The site on this bacterial DGQHR domain-containing protein posed a mixed chemical problem: a binder had to cover hydrophobic helix faces, pair with an extended loop backbone, and accommodate the charged side chains around them. No binding was measured, and every structure and outcome here came from prediction.

Target: MFNLTEEEKAYVFSIINSKQTKVSMSLIYDLFSLSEKRSPQKTLHEIARSFNKDLKSPYRNRLKMLGKKEDGKDLASLSQGTFVKSLLNLISKKPDEDLRMIKRGEVLKDYKDLPLRKYFIEDKDPVIYKILLNCFRAIAHVFDEEWKNPEQYILSKTTGFGAIVKSFNELYKIGDIKNDLSEEFFIKCFQNFKNKLEQENKKLTSEYFPSNEQTQSKLSKLIINSQELLGMTPS

Starting minibinder: SETEEEAKARHKAIPEKGIEVIDIYIVTADPETQAVLEKLRAGIQAALETENPGDLDVTLTEDEIAILFRMIQ

Predicted structure:
Amino acid sequence: MFNLTEEEKAYVFSIINSKQTKVSMSLIYDLFSLSEKRSPQKTLHEIARSFNKDLKSPYRNRLKMLGKKEDGKDLASLSQGTFVKSLLNLISKKPDEDLRMIKRGEVLKDYKDLPLRKYFIEDKDPVIYKILLNCFRAIAHVFDEEWKNPEQYILSKTTGFGAIVKSFNELYKIGDIKNDLSEEFFIKCFQNFKNKLEQENKKLTSEYFPSNEQTQSKLSKLIINSQELLGMTPS
Amino acid sequence: SETEEEAKARHKAIPEKGIEVIDIYIVTADPETQAVLEKLRAGIQAALETENPGDLDVTLTEDEIAILFRMIQ
Repeated sequence: MFNLTEEEKAYVFSIINSKQTKVSMSLIYDLFSLSEKRSPQKTLHEIARSFNKDLKSPYRNRLKMLGKKEDGKDLASLSQGTFVKSLLNLISKKPDEDLRMIKRGEVLKDYKDLPLRKYFIEDKDPVIYKILLNCFRAIAHVFDEEWKNPEQYILSKTTGFGAIVKSFNELYKIGDIKNDLSEEFFIKCFQNFKNKLEQENKKLTSEYFPSNEQTQSKLSKLIINSQELLGMTPS
Repeated sequence: SETEEEAKARHKAIPEKGIEVIDIYIVTADPETQAVLEKLRAGIQAALETENPGDLDVTLTEDEIAILFRMIQ
């Protein structure tokens, strides 16, 4: 069991009142205490770690993890930070507020526009992981060439990743009505998207989809609008 | 008191957990907080390369420490 000495406590208070302060272990103990709480940030951090290590994950060894040395042949196509920051929006509107409420023992509110949030509230993080895994496995399967060649295509990098995440809640709603959030359902969704790209003679390259926020939104709308054959429209 | 092995494990576990917490929360932090967390992380990592927790050699201003307390609360 970790305990702070009276000396360590006094040292921390002394440090706060100085112009330059040497950080003590008591501050590290306070950080350690924070690790014992659930939070949206912790959930997505652990999900990102799982995506990077899972043999079934299309992002296996493809996320640039914090604190890892890069070698000269790093095949990472997306930073952990981008991965977590974007996916966090699927389960929380105000992650810091969620954490503060959890610390106080308060009940979190659900949001109908965030269909994955109920699983975070119910402490069912593996369900969140599985559904997201189904989605990303599906697009990597349908777009195998584009996924495996991040130097040529934008799909697995920030632009493509951002578009997929922005489209996710609408795809979820379609699948929920059909009672189907399997990988196979998402394969059908992304096959529709692939057919639409072919109809418009567009390729998932930076020439057609330059790296910026407007492109993510346009690409997301293309994904969603290609689903009209499933009997659902966006929004 | 704790055994020698328990003390050794505690000395390693605390800084390792500190790095984990930093890595969880640095992602969504504002730039000022990120800079402080990066400085702290580097010092903790350096201390892990020794056997002595007292080798934590990170010095922060009063403003930087206030940022960390705001984050922890």

The binder's first helix lay across the target's helices, while the loop between its second and third helices ran alongside target residues 21 to 23. Substitutions below are always in the binder, and the residues they contact are the target's.

## Design 1: positions 58 and 62

Val58 to Ile came with Glu62 to Trp. Loop residue Val58 had paired backbones with target Val23; Glu62, in helix 3, had touched Ser18 and Lys19. The pair left predicted binding about where it was and was not kept. Ile58 retained the pairing and Trp62 made a backbone hydrogen bond with Lys19, interactions that need no particular side chain.

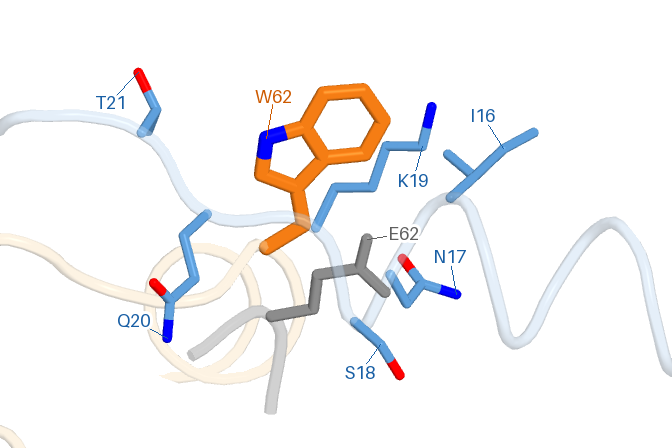
Binder Glu62 to Trp near target Ser18, Lys19 and Gln20, with the old side chain gray, the new one orange and target residues blue. In every panel, a dashed line is a polar contact in that particular model; the text follows the consensus of the predictions, so the two can differ.

## Design 2: positions 14 and 56

Ile14 to Met accompanied Leu56 to Phe. Ile14, in helix 1, had contacted target Phe2, Met25, Ile28 and Tyr29, and loop residue Leu56 had covered Val23 and Ile28. The design came out roughly level in prediction and was dropped. Met14 kept only Tyr29, while Phe56 packed and paired backbones with Met25, perhaps an even trade.

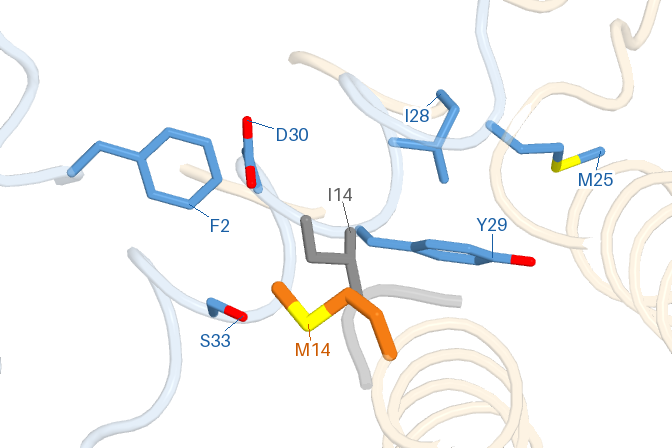
Binder Ile14 to Met beside target Phe2, Met25, Ile28 and Tyr29.

## Design 3: position 29

Ala29 to Lys changed a loop residue just past helix 1 that had no steady target contact. The modeled complex was greatly stabilized, and this became the running best. Lys29 formed a salt bridge with target Asp96, and binder Thr28 gained Gln41 and Pro95. The charge pair probably anchored this end of the helix, outweighing the packing that binder Val27 lost.

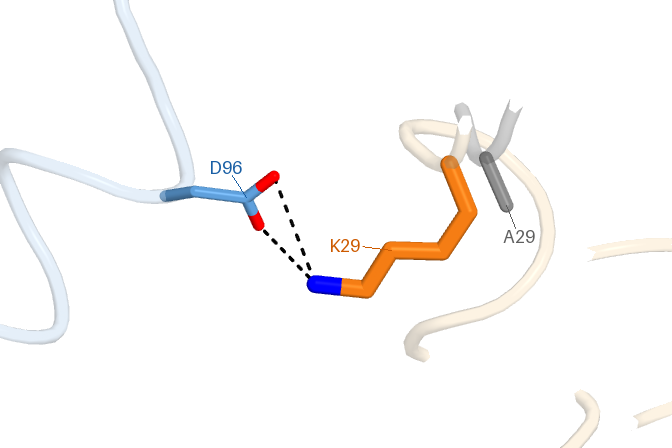
Binder Ala29 to Lys with target Asp96.

## Design 4: positions 15 and 65

Pro15 to Leu was combined with Ile65 to Leu. Pro15, in helix 1, had grazed target Met25; Ile65, in helix 3, had rested on Thr21. Predicted affinity rose, and both substitutions joined the running best. Leu15 and binder His11 now packed against Met25, while Leu65 kept Thr21. Better burial of the methionine and removal of a helical proline were plausible reasons, though neither substitution was tried alone.

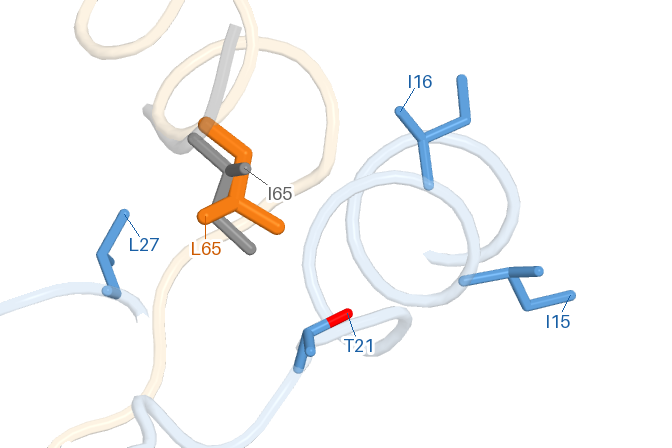
Binder Ile65 to Leu among target Ile15, Ile16, Thr21 and Leu27.

## Design 5: position 69

Phe69 to Tyr added a hydroxyl to a helix 3 ring lying against target Leu27. Predicted binding hardly shifted, so Phe stayed. Tyr69 kept Leu27 and hydrogen-bonded to Asp30, a bond that may only have repaid the cost of displacing water.

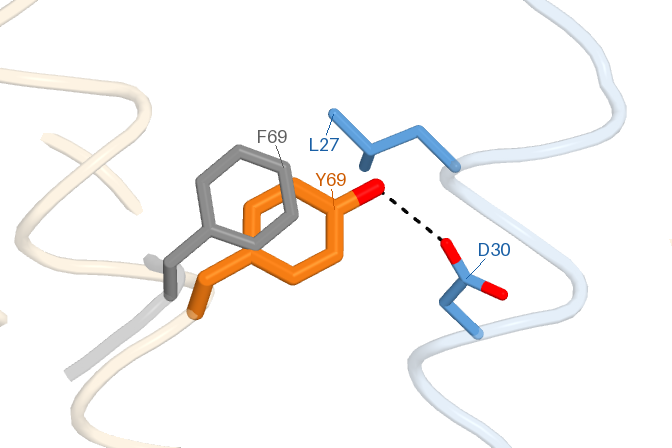
Binder Phe69 to Tyr with target Leu27 and Asp30.

## Design 6: position 56

Leu56 to Arg replaced the loop side chain covering target Val23 and Ile28. The prediction fell far behind the running best. Arg56 found no steady partner, and binder Leu40 also lost Ile28. A charged group apparently could not stand in for leucine on this hydrophobic patch.

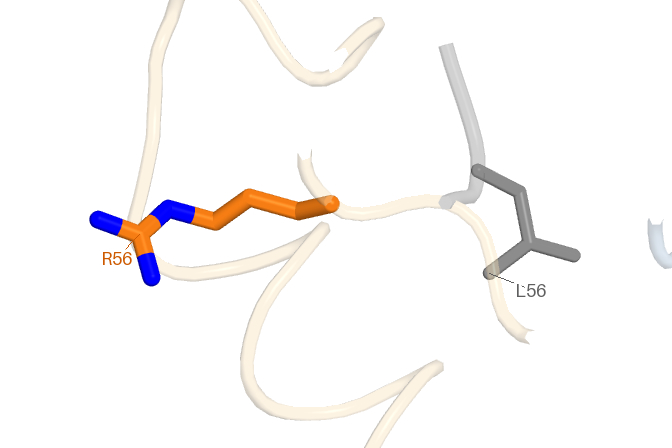
Binder Leu56 to Arg, with the old binder laid onto the new pose and no target residues drawn.

## Design 7: positions 25 and 60

Tyr25 to Leu came with Leu60 to His. Tyr25, in helix 1, had hydrogen-bonded to target Ser39 and the Leu34 backbone and touched Gln41 and Leu99. Loop residue Leu60 had paired backbones with Thr21 and covered Val23. The modeled complex was strongly destabilized, and the pair was discarded. Leu25 made only glancing contacts, while His60 kept its partners. Either the lost tyrosine contacts or a polar ring against Val23 could have been responsible.

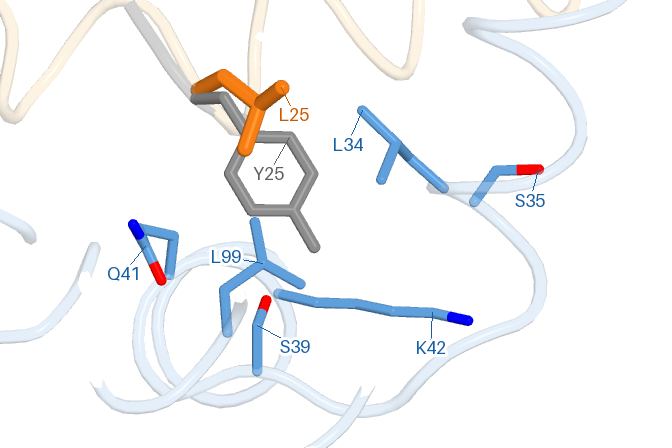
Binder Tyr25 to Leu near target Leu34, Ser39, Gln41 and Leu99.

## Design 8: positions 23 and 72

Asp23 to Ser accompanied Ile72 to Pro. Asp23, in helix 1, had touched target Leu66; Ile72, in helix 3, had packed against Asp30 and Leu31, its backbone bonding to Lys103. Predicted affinity dropped, and neither was kept. Ser23 only brushed His45 and Leu66, and Pro72 traded its contacts for Asp96. Proline may have distorted the helix end.

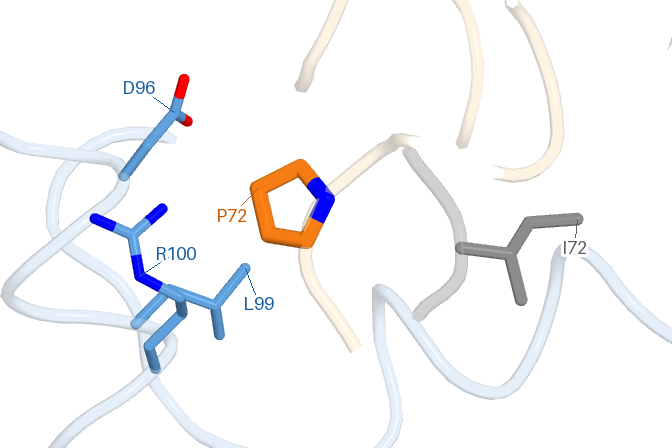
Binder Ile72 to Pro near target Asp96, Leu99 and Arg100, with the old binder laid onto the new pose.

## Design 9: positions 25 and 44

Tyr25 to Val, removing the ring bonded to target Leu34 and Ser39, came with Ile44 to Met, on helix 2 against Ile28. Predicted binding stayed about the same, as did the running best. Val25 kept only Leu34 and Met44 kept Ile28, while binder Val21 gained Phe32 and Ser35 and binder Met71 gained Leu34. This repacking may have compensated, so the tyrosine's hydrogen bonds did not appear indispensable.

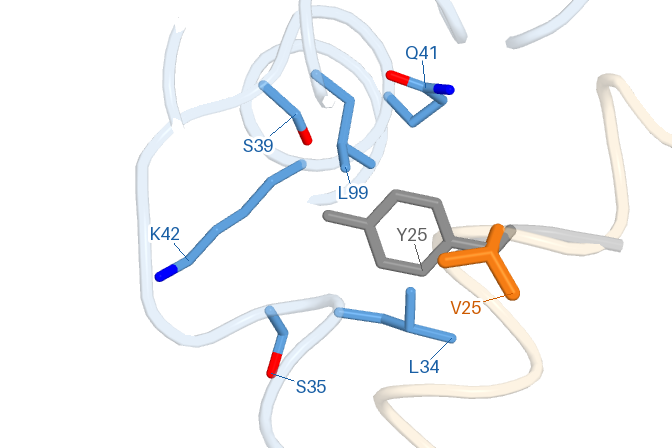
Binder Tyr25 to Val near target Leu34, Ser35, Ser39 and Gln41.

## Design 10: positions 11 and 56

His11 to Val was paired with Leu56 to Phe. His11, in helix 1, had packed against target Met25, and Leu56 against Val23 and Ile28. The design was predicted to trail the running best. Phe56 kept both partners, but Val11 scarcely reached Met25. Since Phe56 had been tolerated in design 2, the shorter residue at 11 was the likelier cause.

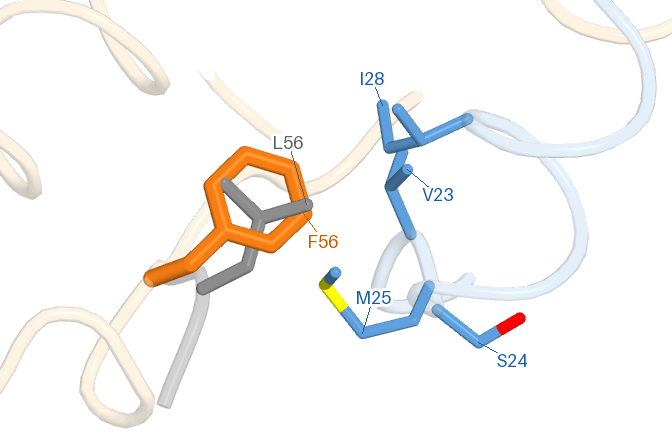
Binder Leu56 to Phe beside target Val23, Met25 and Ile28.

## Design 11: position 23

Asp23 to Thr removed a charge lying against target Leu66. The modeled complex was essentially unaffected, and Asp stayed. Thr23 only skimmed His45, Leu66 and Gln80. This position seemed to contribute little, pointing toward the proline as the problem in design 8.

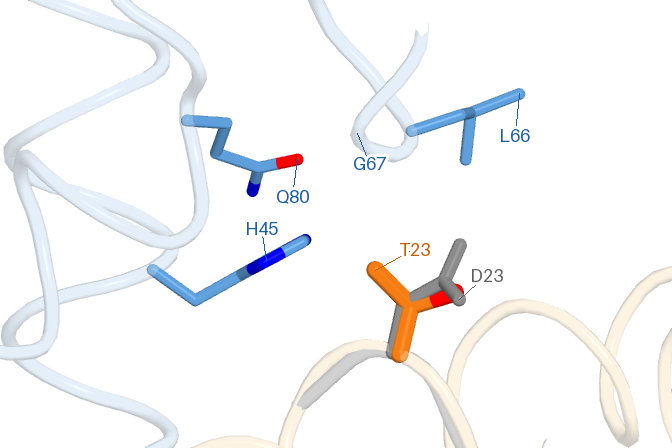
Binder Asp23 to Thr near target His45, Leu66 and Gln80.

## Design 12: positions 15 and 39

Leu15 to Arg came with Lys39 to Phe. Leu15 had covered target Met25, while Lys39, in helix 2, had grazed Gln20. Predicted affinity declined, and both were rejected. Arg15 hardly touched Met25, Phe39 had no steady partner, and binder Ile14 lost Phe32. Weaker hydrophobic packing along helix 1 was a plausible cause.

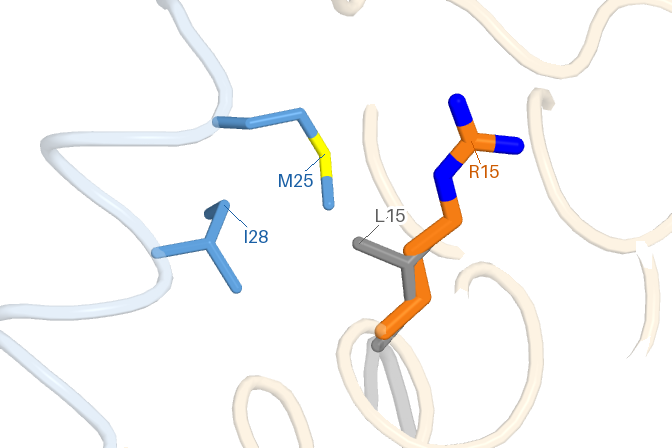
Binder Leu15 to Arg beside target Met25 and Ile28.

## Design 13: positions 20 and 60

Glu20 to Asp accompanied Leu60 to Phe. Glu20, in helix 1, had formed a salt bridge with target Arg49 close to the like-charged Glu46; Leu60 had held Thr21 and Val23. The pair shifted predicted binding unfavorably and was dropped. Asp20 kept the bridge and Phe60 kept its partners, so local contacts did not explain the result. Farther off, binder Thr28 lost hydrogen bonds to Gln41 and Asp96.

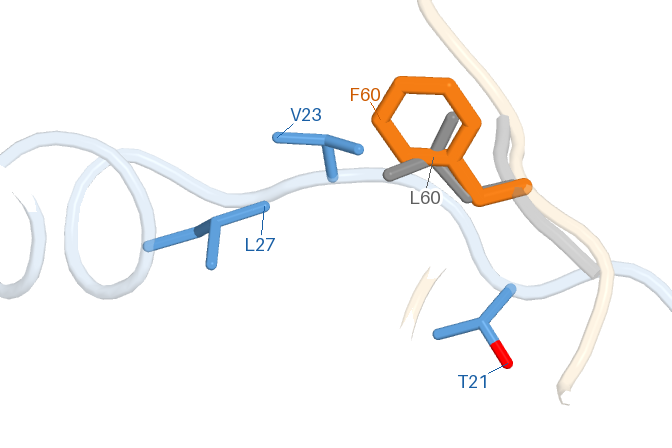
Binder Leu60 to Phe near target Thr21, Val23 and Leu27.

## Design 14: positions 25 and 71

Tyr25 to Met came with Met71 to Val. Tyr25 had bonded to target Leu34 and Ser39, and Met71, in helix 3, had brushed Leu31 and Leu34. The prediction placed this behind the running best. Met25 touched Leu34 and Leu99 without hydrogen bonds, and Val71 scarcely reached Leu34. Shortening residue 71 may have prevented the compensation suggested by design 9.

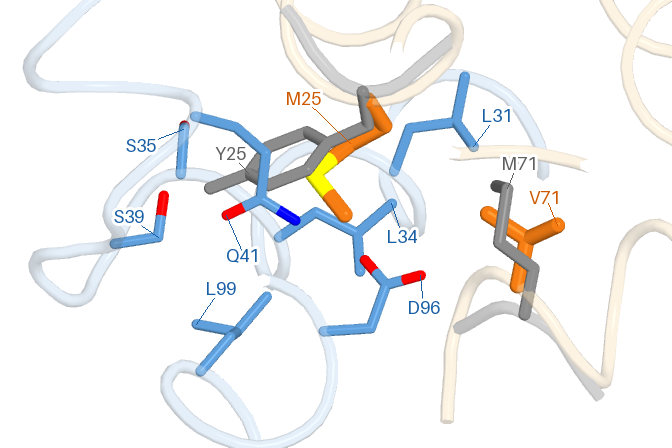
Binder Tyr25 to Met and Met71 to Val around target Leu31, Leu34, Ser39 and Leu99.

## Design 15: positions 23 and 41

Asp23 to Gln was combined with Arg41 to Leu. Asp23 had touched target Leu66, and Arg41, in helix 2, had grazed Leu66 and Gly67. Modeled stability barely changed, and neither was kept. Gln23 hydrogen-bonded to the Leu66 backbone, while Leu41 remained marginal. Again, position 23 seemed permissive.

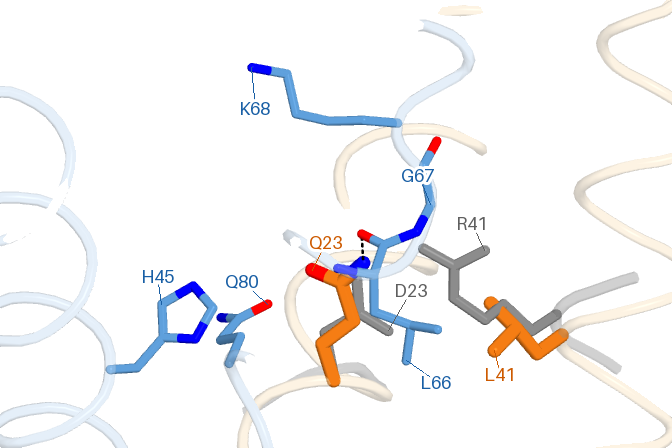
Binder Asp23 to Gln and Arg41 to Leu near target His45, Leu66 and Gly67.

## Design 16: positions 57 and 58

Asp57 to Asn came with Val58 to Ala. In this loop, Asp57 had brushed target Lys22 and Val58 had paired with Val23. Predicted affinity was about flat, leaving the running best in place. Both new residues kept those contacts. As with Ile58, the backbone seemed to matter more than side-chain size.

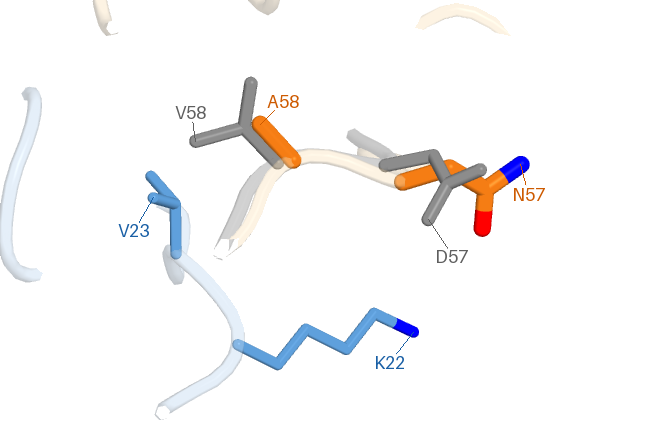
Binder Asp57 to Asn and Val58 to Ala with target Lys22 and Val23.

## Design 17: positions 14 and 44

Ile14 to Thr accompanied Ile44 to Leu. Ile14 had contacted target Met25, Ile28, Tyr29 and Phe32, and Ile44 had rested on Ile28. The pair shifted predicted binding favorably and became the running best. Thr14 gave up only Ile28, which Leu44 still covered, and binder Leu56 gained Met25. The patch may have repacked more comfortably, but neither substitution could be credited alone.

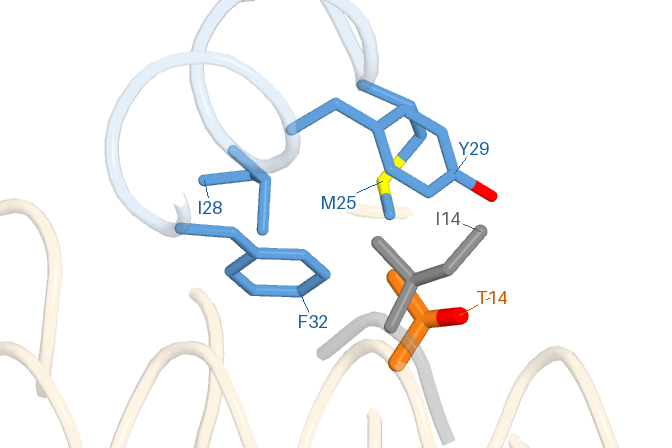
Binder Ile14 to Thr among target Met25, Ile28, Tyr29 and Phe32.

## What the predictions favored

Design 17 was the best overall, predicted to bind far better than the start, with a confidently modeled interface. It carried Ile14 to Thr, Pro15 to Leu, Ala29 to Lys, Ile44 to Leu and Ile65 to Leu.

Final minibinder: SETEEEAKARHKATLEKGIEVIDIYIVTKDPETQAVLEKLRAGLQAALETENPGDLDVTLTEDELAILFRMIQ

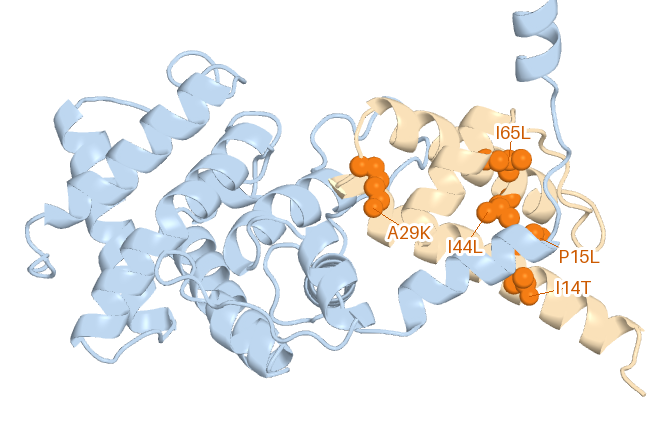
The final complex, with the target pale blue, the binder pale orange and side chains that differ from the start as orange spheres.

The predictions most clearly favored a positive charge at binder position 29, facing target Asp96, and a hydrophobic residue at 56, over target Val23 and Ile28. They also favored covering the target's Met25 and Ile28 patch with His11, Thr14, Leu15 and Leu44, although that evidence came from paired substitutions.

The best design retained backbone pairing through binder 58 and 60, an acid at 20 facing target Arg49, Tyr25 against target Leu34 and Ser39, and Ile72 against target Leu31. Binder positions 23 and 58 tolerated varied side chains, and extra hydrogen bonds from 23 or 69 brought no predicted gain.

The clearest thing to avoid was arginine at binder 56. Arginine at 15, valine at 11, proline at 72 and rings at 60 appeared only in pairs predicted to bind worse, and replacing Tyr25 was tolerated only where neighboring residues repacked around target Leu34.